Substitutions in a nanobody modelled against a DUF6950 protein

The target is a DUF6950 domain-containing protein from Alphaproteobacteria.

Target sequence: MSDIMVRRVAAAQATLDEFVGKPFRWGHNDCARLVAAHLRRMGYKVRVPSKGSYASPRSALKMLRARGFDSMAAAIDAVGLKRIAPAEAVAGDIVQGESGDAFGALGVKLSNGRLLGYHEHAAGAAVLQEVSLQIAWRVTPQ

Starting nanobody, numbered sequentially along the chain: QVQLVESGGGLVQVGGSLRLSCVVSGSNISGALLGWYRQAPGKRREMVADILSDGDTEYAGSVKGRFTISRDNAKKTSYLQMNNVKPEDTGVYYCFLIKFDSYWGQGTQVTVSS

Predicted starting complex, target first:
């Protein structure tokens, strides 16, 4: 396993350990914060709103718009990550499923067709089977 | 798979009323924001109304006092009651849902005739 791949896998595992078992809560434990935590472990300077500065899907949407983004995908683009074909995503890359424009089903790619993300029937962040990825971003260690 | 299906669109006379419905399948709507956007030809999609799971509502200024959003959690449905409609209310109305992520319906046409 390359040094880059070792770092990707280690960051993804640490992010899983941080968020597993903690229920989804806008402004505290949500998809944006999960992705931000992973990117910070990969050496990126990522700014997120203060903890608790939004606390509902309504205020989350308003916060996203107030920061100049129509979607989380646009916010991730603004970090400087390059989009790649979803089929090329490897452990440590950011992925998004089929959901709508503002808040896509964001996750961190794991191995063997799995990802770290949130799901209705899981207690907090969980390891999920990926289904129909729409967007992927290459995460290169910084 | 989460799906949102709008119904109730159509032709309505100025000053008339119309009720839109949006049925959600593939998810419970607990904790979800439900709402409606609209898009007139050549314009950007704009918020009309939304309702949080606790019943808290918000409206665009242009529809306050004329439109009412409501939800029926048992039926997984949101409703937009449109009263005293105006020509500027013409457009495609999209229901939306935000829970962890966001979802949109395919839209229903509302045409206000003078």

All structures and effects described here are predictions from a model, and none has been checked by experiment.

The first variant carries G31->K in the binder's CDR1, and predicted affinity is essentially unchanged. The glycine only grazes target P57, and the lysine finds no lasting partner. Binder N28 loses its side-chain hydrogen bond to target E120, and binder F100 stops packing against that glutamate, at little apparent cost. The starting design remains the baseline.

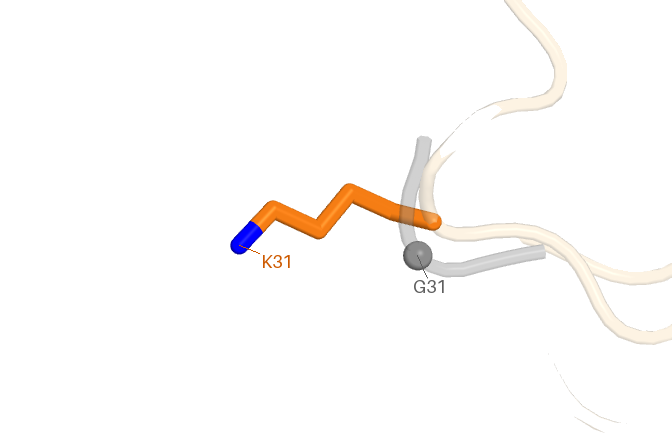
G31->K, with the old residue in gray and the new in orange; target residues, blue in these close-ups, are too distant to be drawn here. Throughout, dashed lines are the polar contacts of just the one model drawn; a bond that most other predictions lack is treated as absent in the text.

With L52->F in CDR2, the modelled interface deteriorates sharply. The leucine packs against P57 and R58 in a target helix, whereas the phenylalanine variant has no reliable binding pose. A rigid aromatic ring may be too bulky for this spot, although there are no trustworthy new contacts to confirm it. The leucine stays.

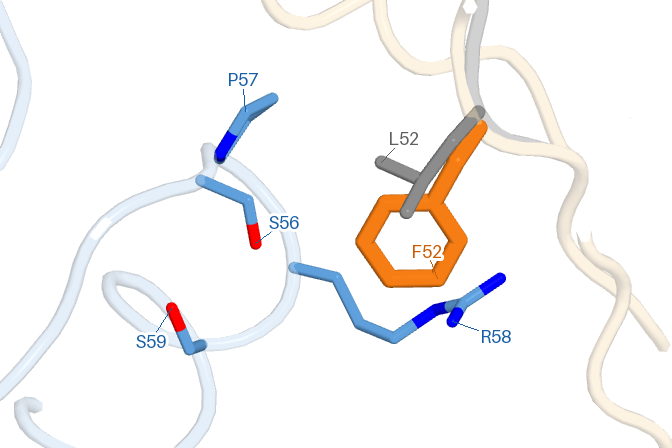
L52->F overlaid on the baseline pose, beside target S56, P57, R58 and S59.

G31->S leaves predicted affinity about where it was. The small polar serine replaces glycine's marginal contact with target P57 with no persistent interaction, and the side-chain bond from binder N28 to target E120 again disappears. The baseline is unchanged.

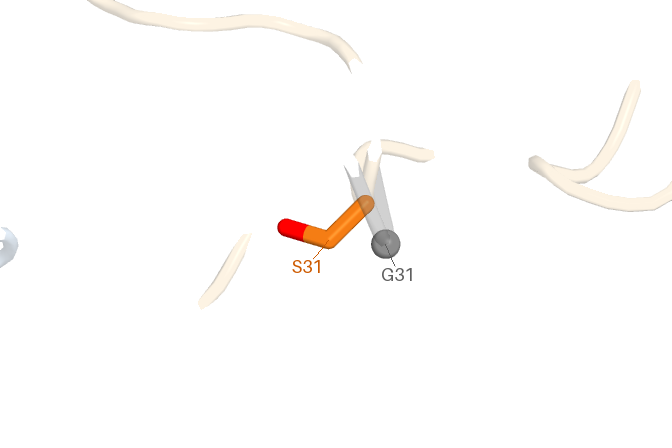
G31->S, with no target residue near enough to be shown.

Predicted affinity falls with F100->Q in CDR3. The phenylalanine lies against target F24, Y118, H119 and E120, a loop patch rich in rings, and glutamine reaches only F24. Binder S102 gains packing on target F103, but binder L52 loses its contact with target P57. A polar amide is probably a poor replacement for the broad nonpolar surface that covers this patch, and the substitution is dropped.

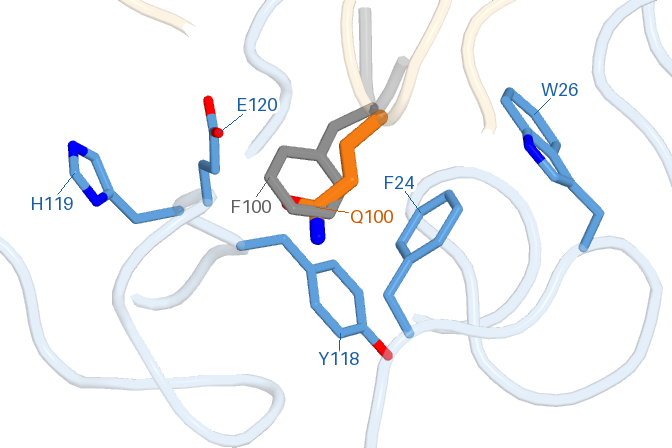
F100->Q with target F24, W26, Y118, H119 and E120.

L33->V in CDR1 causes a large fall in predicted affinity. Like binder L52, L33 rests on target P57 and R58. With valine, the nanobody adopts a different pose, in which this residue merely brushes target L61 and R65. Valine is also hydrophobic, but it is shorter and branches closer to the backbone, so reach and shape seem to matter here. L33 is retained.

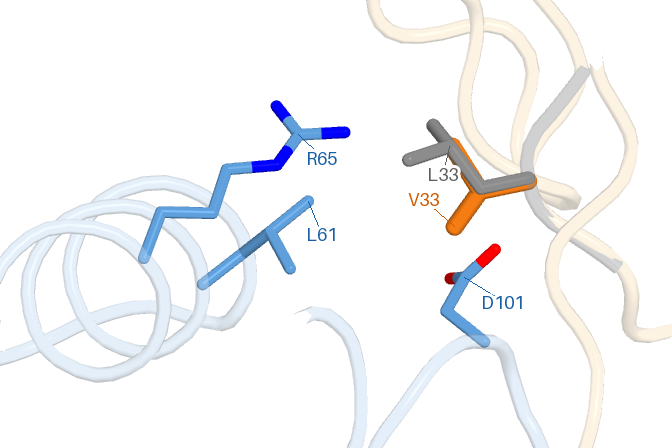
L33->V with target L61, R65 and D101, the baseline binder overlaid on the new pose.

The next variant combines G26->L and S27->F in CDR1, and the modelled interface is neither better nor worse to any clear degree. Leucine packs on target E120, which glycine hardly reached. Phenylalanine replaces the serine's hydrogen bond to E120 with one from its backbone, and packs on target E120 and H121. Meanwhile, E120 loses the side-chain bond from binder N28 and its salt bridge with binder K99. The added packing may simply offset the lost polar contacts, and neither substitution is kept.

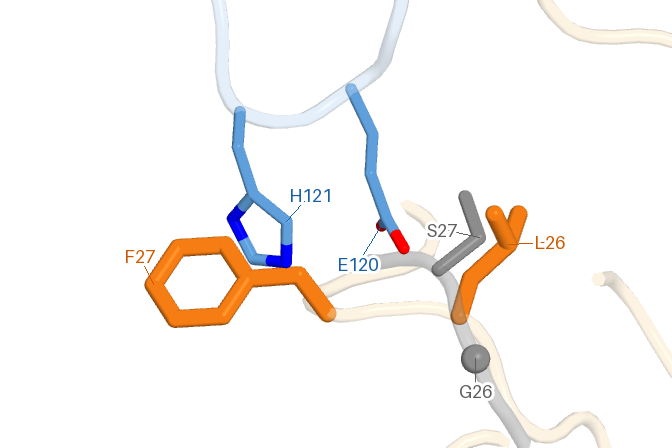
G26->L and S27->F near target E120 and H121, the baseline binder overlaid on the new pose.

When N28->K in CDR1 is paired with E58->W in CDR2, the modelled interface deteriorates severely. In the baseline, N28 hydrogen-bonds to target E120, while binder E58 packs on target R58 and forms a salt bridge with target K62. The variant cannot be placed on the target with confidence. Removing an acid from beside two basic residues is a plausible cause, but the two substitutions cannot be separated here. Both are discarded.

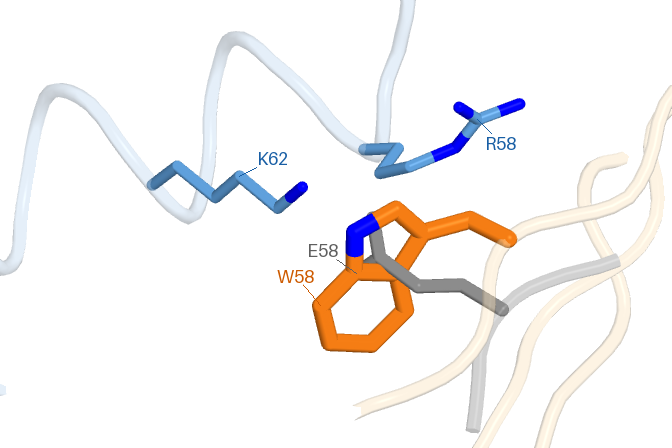
E58->W beside target R58 and K62.

G31->D makes no appreciable difference to predicted affinity. Aspartate forms no stable contact in place of glycine's faint one with target P57, and the N28 side chain once more lets go of target E120. Basic, neutral and acidic replacements thus behave alike, suggesting that binder position 31 lies outside the working interface. The starting design is still the baseline.

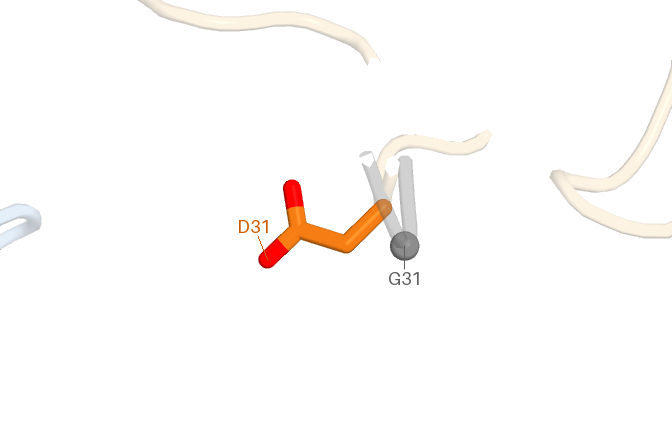
G31->D, which has no target residue close enough to be drawn.

With G26->N in CDR1 and I98->L in CDR3, the modelled interface improves. The asparagine has no consistent target contact, while the leucine occupies the same hydrophobic site as isoleucine, among target W26, P57, L61 and F103. Nearby, binder F96 now packs on target L61, and binder S102 and W104 gain hydrogen bonds to the backbone of target G100 and D101, respectively. The side-chain bond from binder N28 to target E120 is lost. Leucine's different branching may let CDR3 settle more closely, though neither substitution is tested alone. This variant becomes the baseline.

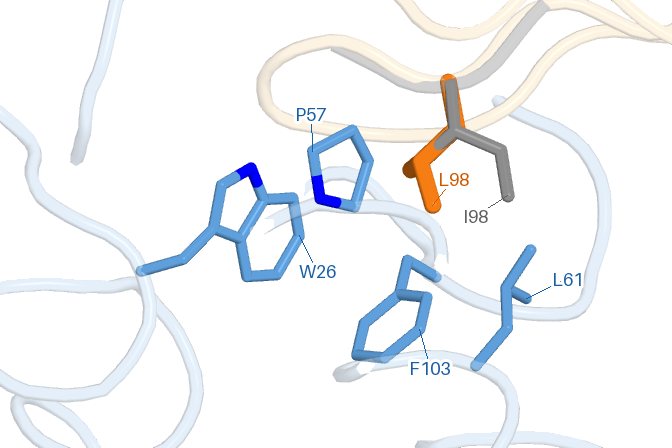
I98->L among target W26, P57, L61 and F103.

Predicted affinity rises when D101->S is added in the binder's CDR3. The aspartate packs on target S99, G104 and A105. Serine keeps the last two contacts, and binder W104 gains packing on target G100. This target loop carries its own acids, E98 and D101, so a small uncharged residue may suit it by easing repulsion or avoiding the burial of a charge. The substitution is carried into the new baseline.

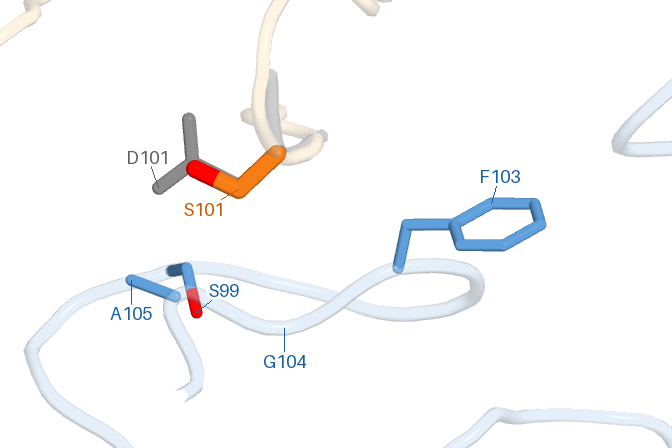
D101->S with target S99, F103, G104 and A105.

S27->D in CDR1 together with Y103->D in CDR3 lowers predicted affinity steeply. Binder S27 had hydrogen-bonded to target E120 and binder Y103 had packed on target S99, but the variant yields no dependable pose. Each substitution puts negative charge near an acidic part of the target, and the second also removes an aromatic ring. Either or both could be responsible, and the baseline stands.

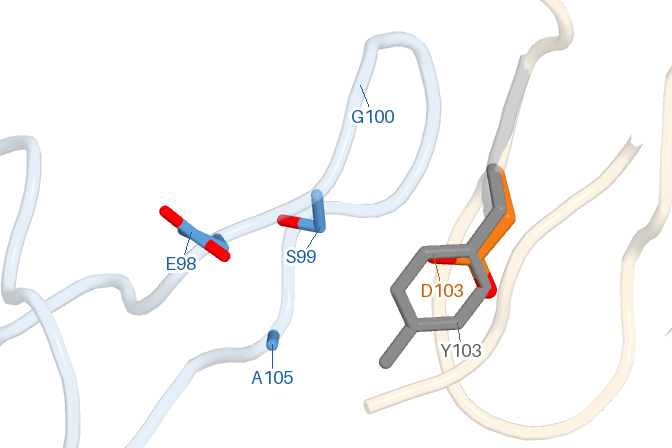
Y103->D overlaid on the baseline pose, near target E98, S99, G100 and A105.

The modelled interface deteriorates greatly with F96->R and F100->R, both in CDR3. R96 still packs on target L61, but R100 holds only target F24, giving up Y118, H119 and E120. The pose shifts, and binder S102 loses its hydrogen bonds to the backbone of target G100 and D101. The shrunken contact at binder position 100 resembles that of glutamine, although a charge beside hydrophobic L61 may also contribute. Both phenylalanines stay.

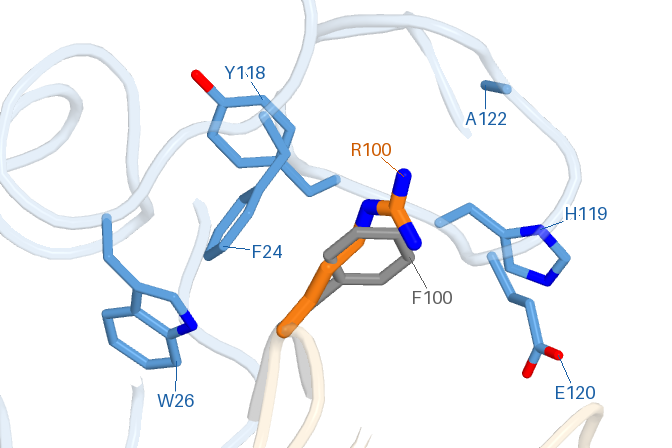
F100->R with target F24, W26, Y118, H119, E120 and A122.

For N28->K combined with F100->L, predicted affinity holds roughly level. Lysine loses the asparagine's backbone hydrogen bond to target E120 and scarcely contacts it, while binder Q1 gains a hydrogen bond to target E98. Leucine preserves all of the phenylalanine's packing partners, target F24, Y118, H119 and E120, which suggests that this patch needs nonpolar bulk more than a ring. The tolerance of K28 also casts suspicion on E58->W in the earlier pair, although the background differs. The baseline is not replaced.

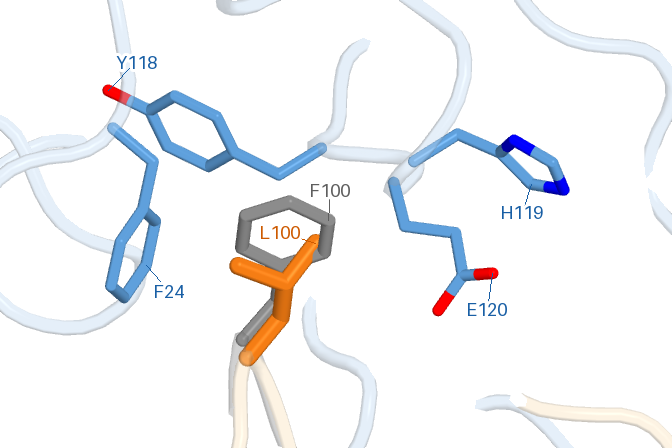
F100->L against target F24, Y118, H119 and E120.

S102->Q in CDR3 lowers predicted affinity. The serine hydrogen-bonds to the backbone of target G100, D101, A102 and F103. Glutamine keeps bonds only to the last two and adds packing on F103, while binder W104 loses its contacts with target G100 and D101. A new salt bridge between binder E58 and target R58 does not make up the difference. The longer side chain probably cannot fit into the loop as the short hydroxyl does, so serine is kept.

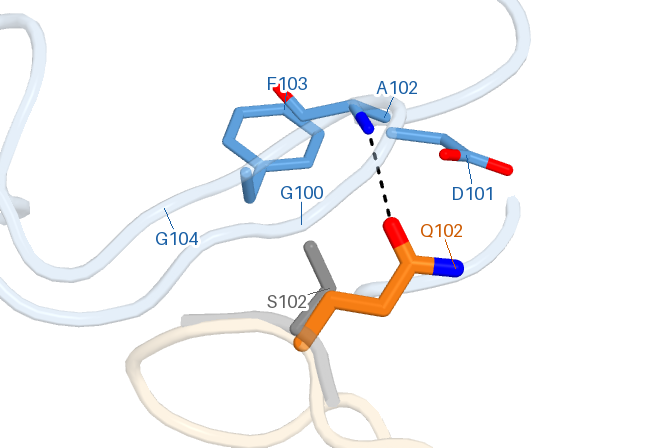
S102->Q beside target G100, D101, A102, F103 and G104.

With I51->V in CDR2, the modelled interface is effectively the same. Both residues make only glancing contact with target R58, so removing a methyl group changes little that the target encounters. The baseline keeps isoleucine.

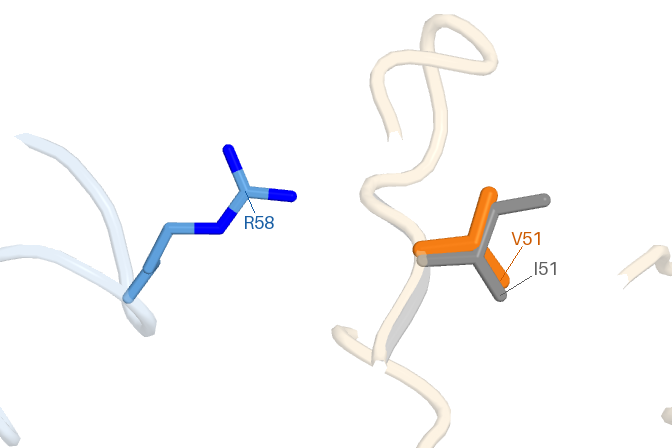
I51->V near target R58.

The best design overall carries G26->N, I98->L and D101->S. It has a confidently modelled interface and much higher predicted affinity than the starting nanobody.

Final sequence: QVQLVESGGGLVQVGGSLRLSCVVSNSNISGALLGWYRQAPGKRREMVADILSDGDTEYAGSVKGRFTISRDNAKKTSYLQMNNVKPEDTGVYYCFLLKFSSYWGQGTQVTVSS

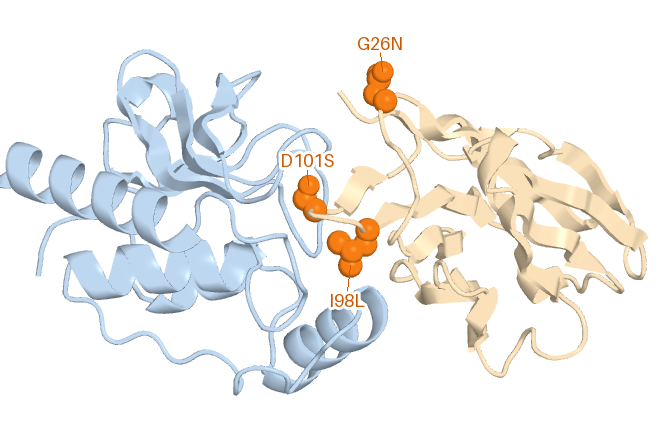
The final complex, with the target in pale blue, the binder in pale orange and the substituted side chains as orange spheres.

The predictions favor a binder that fits hydrophobic side chains to three areas of this target. Leucines at binder positions 33 and 52 cover target P57 and R58. Binder L98 fills the site formed by target W26, P57, L61 and F103, with binder F96 alongside on L61. Phenylalanine, or apparently leucine, at binder position 100 covers target F24, Y118, H119 and E120.

Around this packing, the models favor small neutral residues against the target loop from S99 to A105, with serine at binder positions 101 and 102 and support from binder Y103 and W104. Binder D50, D56 and E58 complement target R58 and K62, and binder S27, N28 and K99 engage target E120, although individual bonds to that glutamate appear dispensable. Binder positions 26, 31 and 51 seem comparatively permissive. The changes to avoid, according to the predictions, are a shorter side chain at 33, a bulkier one at 52 or 102, a polar or charged one at 100, and negative charge facing the target's acidic loops.